Side-chain edits in a minibinder for a STAS domain

A phenylalanine stands out from a loop of the target, a STAS domain-containing protein from an Omnitrophica bacterium. Beside it lie helices bearing a mix of hydrophobic, polar and charged side chains. The binder is a small helical protein of 73 residues. Every structure and binding effect described here is computed, and nothing has been measured.

Target sequence: MLFKQNNQSPKKNPTPYLDRMDDFEFVQIVRLKGDIDQTMIPVIQNRIEYNRSQGSKIDKNIIVDYKKVNKIDSATIAFHIVRLKEYQEKGFKIGFINMTEQLRSLLAMFHQCDTFKIYLSEEEAMVALNKPV

Starting binder sequence: MRVRLSSLQQEFLKEVIDWFRENLDSYGFSEEEKAKIKRLFDLYEERKDQGSLSDDEAKAFIDLLLYFFRKIQ

Backbone model:
């Protein structure tokens, strides 16, 4: 799982942008939190590459939950949406919940695949995405 | 110019370009990669006062973003 938490350094949170990740049979929910600005780009990238080096794979659909996000800047929006396209490339679907109006309008610039969907609720997203691809 | 960018999309482009200006030398981009990023700056500068991009220009901009964010290791 490219976004999972890792406790390699007890003095420093290696994933300060991540509230938690909930793992289900056919989908994972990545719950973001806090003020996520461009300083998080290298932190997120380093975590993705570390997890990949440890054998992590894209093997499920993904739901991204913005409920606890206070602020997120445009560079970080672009970066993580681009990284989520890796799920599309592997044949998996991407769902978004609790997305702000700002994020919805920006998604149109990235709307080149039909696997990016905005759901009204976590329940709706789980019904759609917690099933075999 | 076929597609007008909303104010939100224009702010988005400005913030992404500003990020590259601030970080261009931090990630070990090659001279060829830096030249492509600088062409992204030129596209933004040429179009920011018009507030619009063609569909092809918007796709080219997004494809450059995809390329470079994936290369940040």
């Amino acid at each position: 799982m490219l976004f999972k938490q890792n406790n390699q350094s007890p003095k420093k949170n290696p994933t300060p942008y991540l509230d938690r990740m909930d793992d289900f049979e056919f989908v994972q929910i990545v719950r973001l939190k806090g003020d996520i600005d461009q300083t998080m780009i290298p932190v997120i990238q380093n975590r993705i590459e570390y997890n990949r080096s440890q054998g992590s794979k894209i093997d499920k659909n993904i739901i991204v939950d913005y409920k606890k996000v206070n602020k997120i800047d445009s560079a970080t929006i672009a970066f993580h949406i681009v990284r989520l396209k890796e799920y599309q490339e592997k044949g998996f679907k991407i769902g978004f919940i609790n997305m702000t109006e700002q994020l919805r309008s920006l998604l149109a610039m990235f709307h080149q695949c039909d696997t990016f969907k905005i759901y009204l609720s976590e329940e709706e997203a789980m019904v759609a995405l917690n099933k075999p691809v | 110019m076929r597609v007008r960018l909303s104010s939100l999309q224009q702010e988005f482009l400005k913030e992404v370009i500003d990020w590259f200006r601030e970080n261009l030398d931090s990630y070990g981009f090659s001279e060829e990669e830096k030249a492509k990023i600088k062409r992204l700056f030129d596209l933004y500068e040429e179009r920011k006062d018009q507030g619009s991009l063609s569909d092809d220009e918007a796709k080219a901009f997004i494809d450059l973003l995809l390329y470079f964010f994936r290369k940040i290791q």

The starting design cannot be placed on the target with confidence. It serves as the first running best, and each variant is made from the running best and ranked against it.

1. What does Q9H/K59Q do, in the binder's first and third helices? Result: The variant ranks worse and is set aside. One edit swaps an amide for an imidazole ring and the other removes a positive charge, but neither design has a reliable placement, so contacts cannot explain the difference.

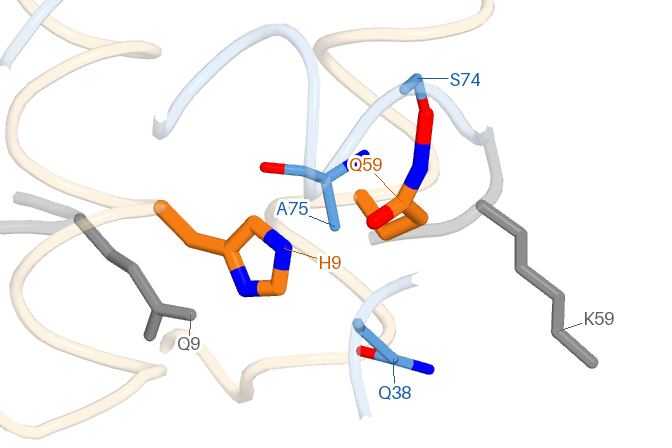
Q9H/K59Q near target Gln38, Ser74 and Ala75, with the old binder laid onto the new pose, old side chains in gray, new ones in orange and target residues in blue. Here and below, any dashes link polar atoms that lie close in one sampled model; some don't hold up in repeat predictions, and the text doesn't count them.

2. How does L13A fare in the first helix? Result: It also ranks worse, and the start remains the running best. Alanine offers less hydrophobic surface than leucine, but the binding mode is still too uncertain to say where that matters.

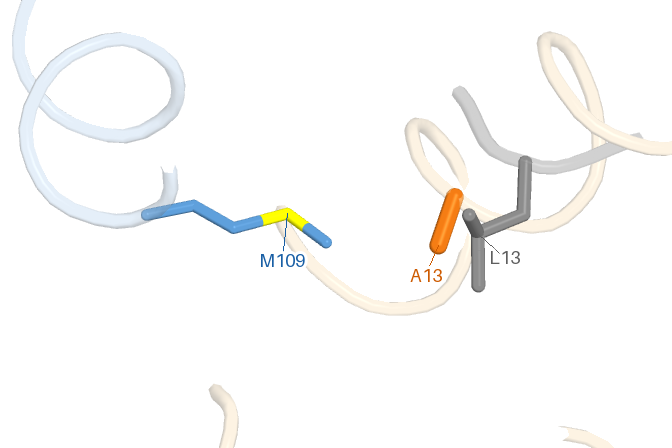
L13A, shown with target Met109.

3. What follows from W19F/E46A/L66F, one edit in each helix? Result: This variant ranks far better and becomes the running best. The binder now has a defined position. Its Phe19 rests against target Gln38, Ile41 and Ala75, while its Phe66 meets target Val82, Lys85, Gln112 and Cys113. Ala46 makes no lasting contact. The two rings plausibly anchor separate patches, though this variant cannot divide the credit among its edits.

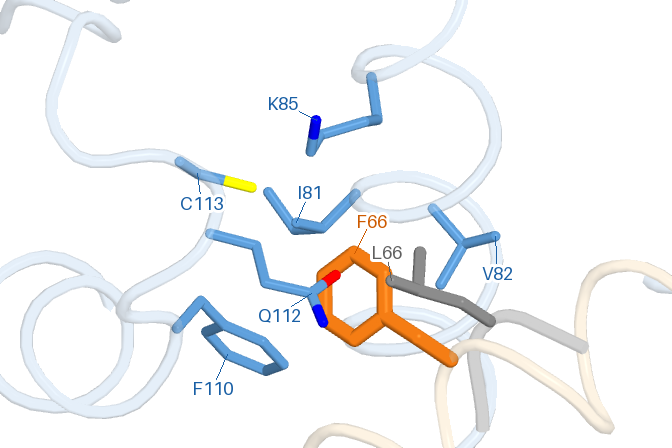
L66F among target Val82, Lys85, Phe110, Gln112 and Cys113.

4. What happens with I72V, at the end of the third helix? Result: The design ranks far worse, so Ile72 stays. The isoleucine lies against target Phe79, and with valine the whole placement becomes uncertain. Valine is only one carbon smaller, which suggests that the fit at this stage depends on small details of hydrophobic packing.

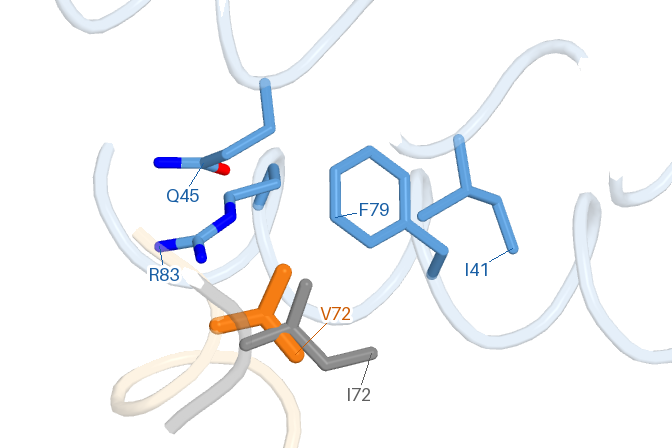
I72V near target Ile41, Gln45, Phe79 and Arg83.

5. How does the first helix respond to F12V? Result: The variant ranks worse and is dropped. Binder Phe12 spans target Ser74, Ile77, Leu106, Met109 and Phe110, whereas valine no longer reaches Ile77 or Phe110. Nearby binder residues pick up contacts, but Gln9 loses its hydrogen bond to the backbone of target Ser105. Valine seems too small for this largely hydrophobic pocket.

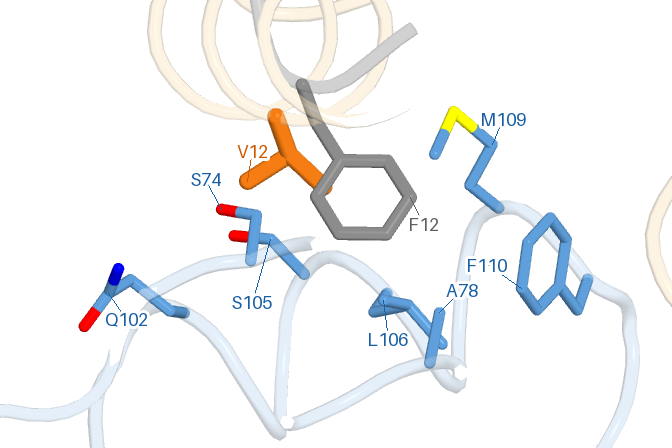
F12V with target Ser74, Leu106, Met109 and Phe110.

6. What is the effect of D63E in the third helix? Result: It ranks worse, and Asp63 is kept. The aspartate forms a hydrogen bond with target Gln112, while glutamate finds no regular partner. The charge is the same, so the longer, more flexible side chain probably holds its carboxylate in a less useful place.

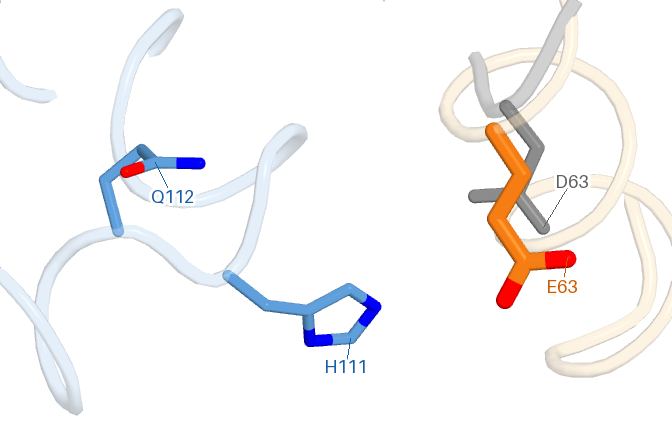
D63E beside target His111 and Gln112.

7. And I62Q, one position earlier? Result: This too ranks worse and is not carried forward. Like isoleucine, glutamine touches target Phe110, and it adds a hydrogen bond to the backbone of target His111. That bond apparently does not repay the cost of setting a polar amide against an aromatic ring in place of a hydrocarbon.

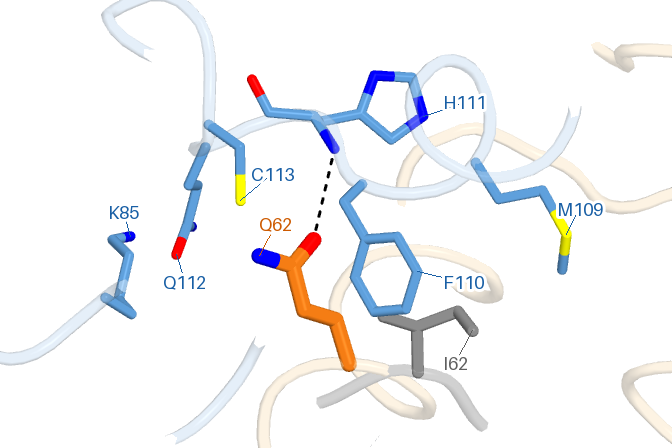
I62Q near target Met109, Phe110 and His111.

8. What comes of A58L, further back along the third helix? Result: The variant ranks better and takes over as the running best. Alanine has no persistent contact with the target, while leucine just grazes target Met109. Extra hydrophobic cover at the rim may help, as may tighter packing within the binder, but so faint a contact does not settle the cause.

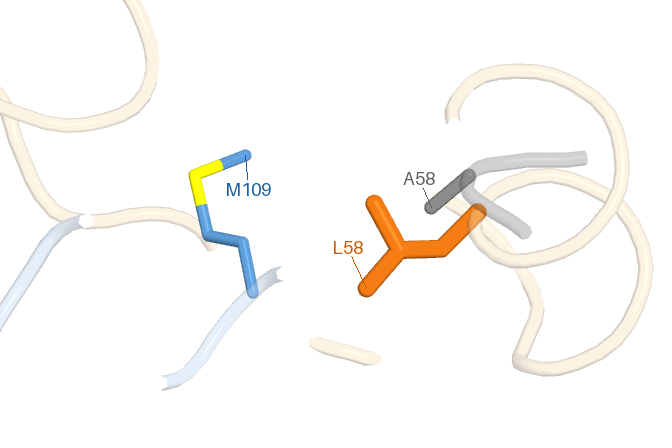
A58L with target Met109.

9. How does L5Y/F12Y/E15M do, in the first helix and the loop before it? Result: It ranks far worse and is discarded. The binder no longer settles into a dependable position. Leu5 had no stable contact, but Phe12 filled the hydrophobic pocket and Glu15 was hydrogen bonded to target Ser74. Methionine cannot replace that carboxylate, and tyrosine brings a hydroxyl to the pocket. Either could contribute, and Tyr5 cannot be ruled out.

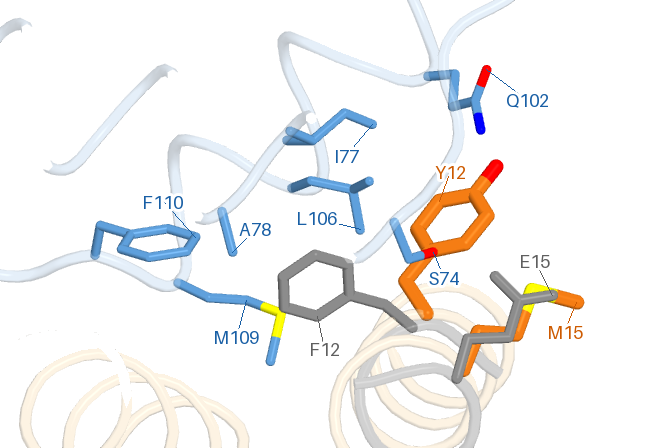
F12Y and E15M near target Ser74, Ile77, Leu106 and Phe110, with the variant laid onto the earlier design's pose.

10. What about L65I/Q73R, in the third helix and at the binder's tail? Result: The pair ranks far better, and both edits join the running best. Gln73 only brushed target Gln45, whereas Arg73 forms a salt bridge with target Glu86. Ile65 keeps leucine's contact with target Phe110 but gives up target Ala78. Some other contacts also go, including a hydrogen bond from binder Asp63 to target His111. The new charge pair is a plausible source of the gain, though neither edit is tested alone.

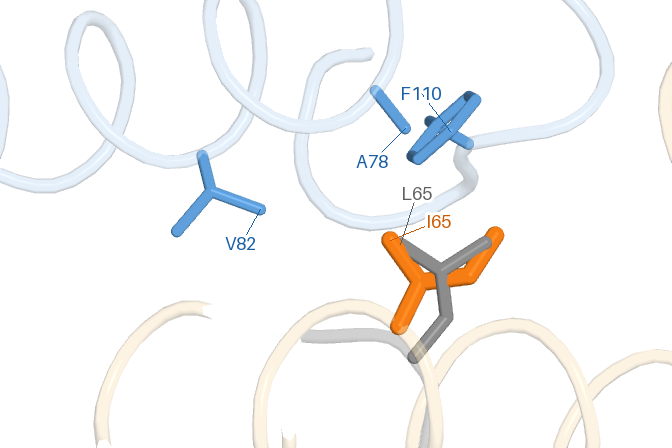
L65I with target Ala78, Val82 and Phe110.

11. Where does F12Y/E15R/R70N leave the design? Result: It ranks far worse, and none of these edits is kept. Tyr12 retains the phenylalanine's contacts and adds a hydrogen bond to the backbone of target Ala78. Arg15 still touches target Ser74 but loses the hydrogen bond. In the third helix, Asn70 trades the arginine's salt bridges with target Glu86 and Glu89 for a hydrogen bond to target Arg83. Binder Asp63 and Phe66 also part from target Gln112. The lost polar pairings may matter most, but the edits cannot be separated.

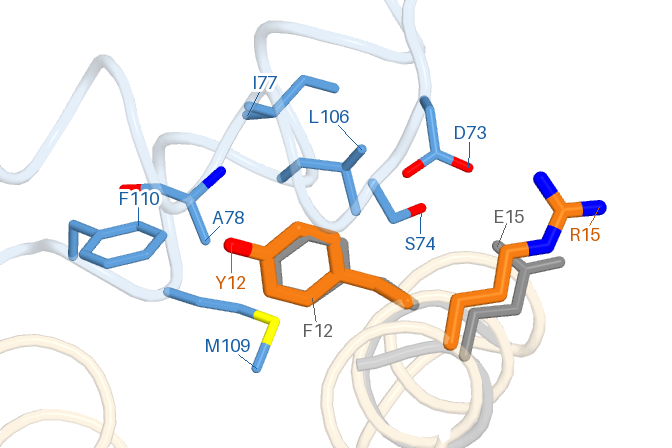
F12Y and E15R near target Asp73, Ser74, Ala78 and Phe110.

12. What does F66I change in the third helix? Result: The variant ranks far worse, so Phe66 remains. Isoleucine still meets target Val82 and Lys85 but falls short of target Phe110 and Gln112. Binder Arg70 also ends up near the like charge of Lys85. The broad ring appears to link the target's helix and loop in a way that this shorter, branched side chain cannot.

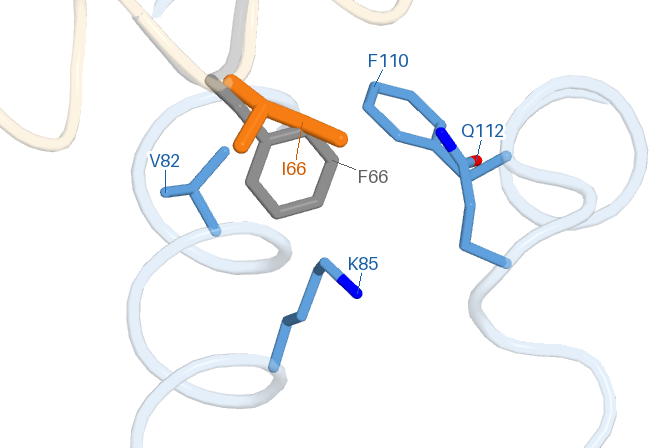
F66I among target Val82, Lys85, Phe110 and Gln112.

13. What happens at the binder's N-terminus with M1G? Result: The variant ranks about the same, and the running best keeps Met1. Neither residue stays in touch with the target, which fits a loose end outside the interface.

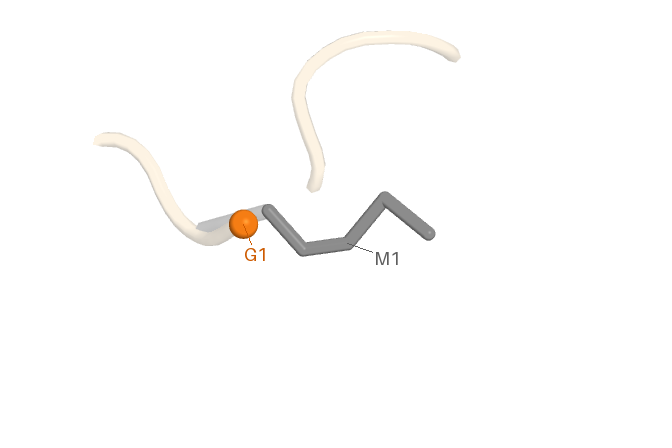
M1G, with no target residue close enough to be drawn.

14. How does L8E/F66I/Y67L compare? Result: It ranks far worse and is left behind. In the first helix, Leu8 touches target Gln102 and Leu106, but the charged glutamate keeps only Gln102. Ile66 again misses target Phe110 and Gln112, and position 67 has no sustained contact with either side chain. Since F66I alone brings a large drop, the cost of the other edits is unknown.

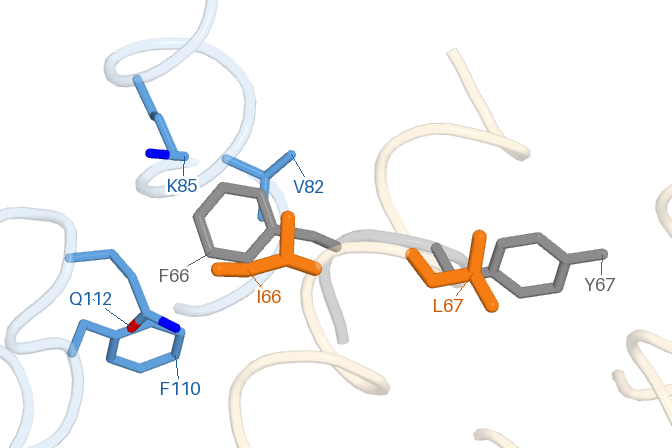
F66I and Y67L with target Val82, Lys85, Phe110 and Gln112.

15. What is the outcome of L8F/E15D/F66M? Result: This combination ranks far worse, leaving the running best unchanged. Each new side chain keeps its predecessor's partners: Phe8 meets target Gln102 and Leu106, Asp15 bonds to target Ser74, and Met66 reaches the same residues as Phe66. The contacts therefore do not explain the drop. Flexible methionine may fill the space less well than a rigid ring, but any of the edits could be responsible.

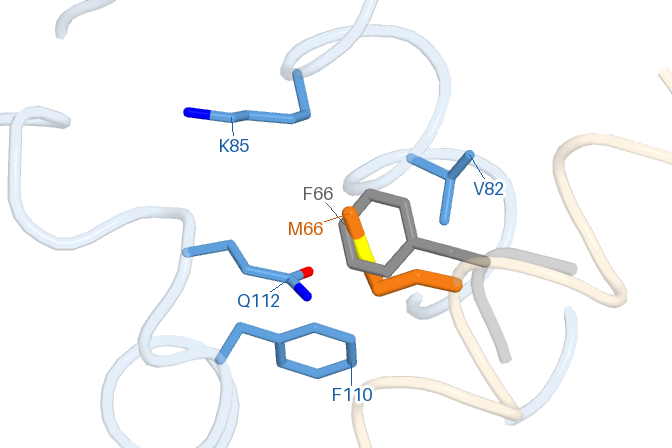
F66M among target Val82, Lys85, Phe110 and Gln112.

16. What does F19W do, returning this first-helix position to its starting residue? Result: The design ranks far worse, and Phe19 is retained. Tryptophan touches the same target residues, Gln38, Ile41 and Ala75, and adds a hydrogen bond to Gln38. Elsewhere, binder Ile65 loses target Phe110, hinting that the larger ring shifts how the binder sits. This single reversal supports a role for W19F in the gain of variant 3.

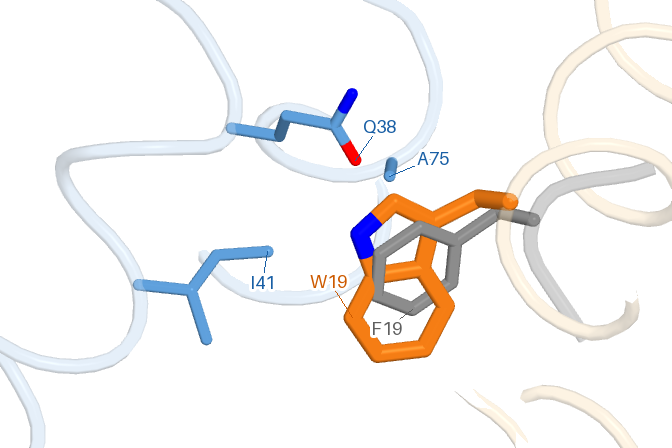
F19W beside target Gln38, Ile41 and Ala75.

17. How does F12L fare? Result: It ranks far worse and is not adopted. Leucine keeps target Ser74 and Leu106, gaining a backbone hydrogen bond with Ser74 and a contact with Gln102, but it loses Ile77, Ala78, Met109 and Phe110. Binder Ile62 and Asp63 also let go of target Met109 and Gln112, respectively. As with valine, hydrophobicity without the ring's reach seems insufficient.

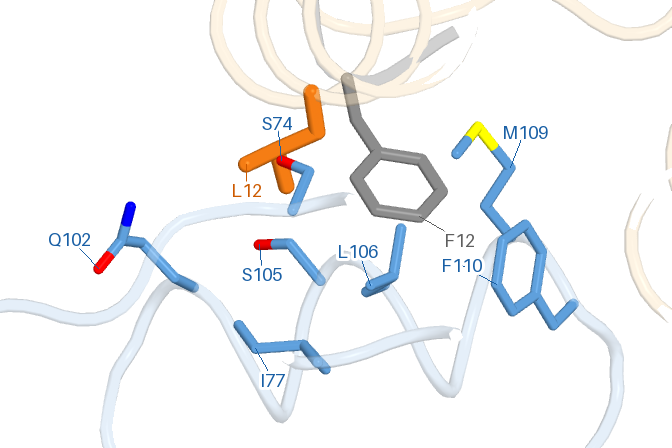
F12L with target Ser74, Ile77, Leu106, Met109 and Phe110.

18. What results from L8I/F12T, a turn apart in the first helix? Result: The variant ranks far worse, and the running best stands. Ile8 touches target Ser105 instead of Gln102 and Leu106. Thr12 forms a hydrogen bond with target Ser74 and touches Leu106, but leaves the rest of the pocket. The third helix also loses contacts with target Met109 and Gln112. This resembles the other smaller residues at position 12, although L8I may share the blame.

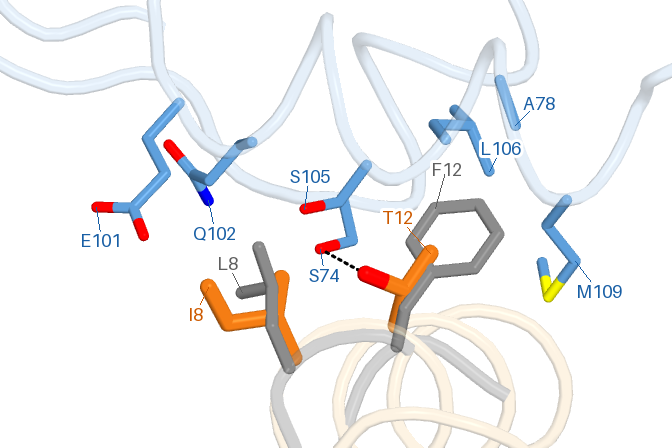
F12T and L8I near target Ser74, Gln102, Ser105 and Leu106.

The best design overall is variant 10, which carries W19F/E46A/A58L/L65I/L66F/Q73R. It ranks far better than the start, and its interface is predicted with confidence.

Final binder sequence: MRVRLSSLQQEFLKEVIDFFRENLDSYGFSEEEKAKIKRLFDLYEARKDQGSLSDDELKAFIDLIFYFFRKIR

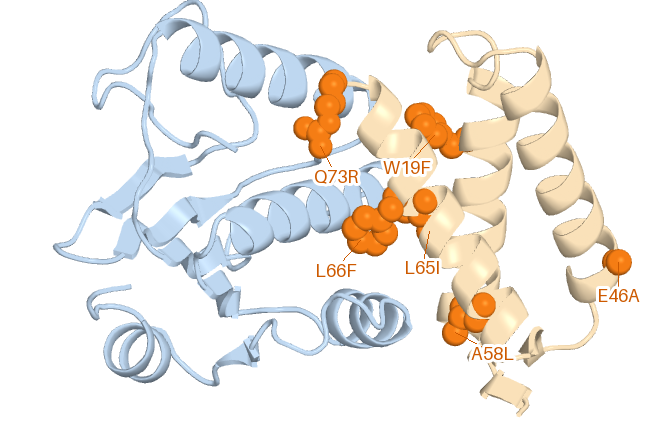
The whole final complex, with the target in pale blue, the binder in pale orange and the side chains that differ from the start as orange spheres.

What does this target want from a binder? The predictions favor a hydrophobic core supplied by the first and third helices, with phenylalanine at binder positions 12, 19 and 66. Phe12 fills the pocket lined by target Ile77, Ala78, Leu106, Met109 and Phe110. Phe19 fits against target Ile41 and Ala75, and Phe66 reaches from target Val82 to Phe110. Binder Leu8, Ile62, Ile65 and Phe69 extend this surface. Leucine is preferred to alanine at 58, and isoleucine to valine at 72, although neither position is a firm contact in the final model.

Around that core, the models favor arginines at binder positions 70 and 73 facing the acidic patch of target Glu86 and Glu89, Asp63 paired with target Gln112, and Glu15 with target Ser74. Of these, only Asp63 is tested by a single edit.

The predictions argue against smaller side chains at 12, isoleucine at 66, tryptophan at 19, glutamine at 62 and glutamate at 63. In these models, an added hydrogen bond does not make up for a poorer hydrophobic fit.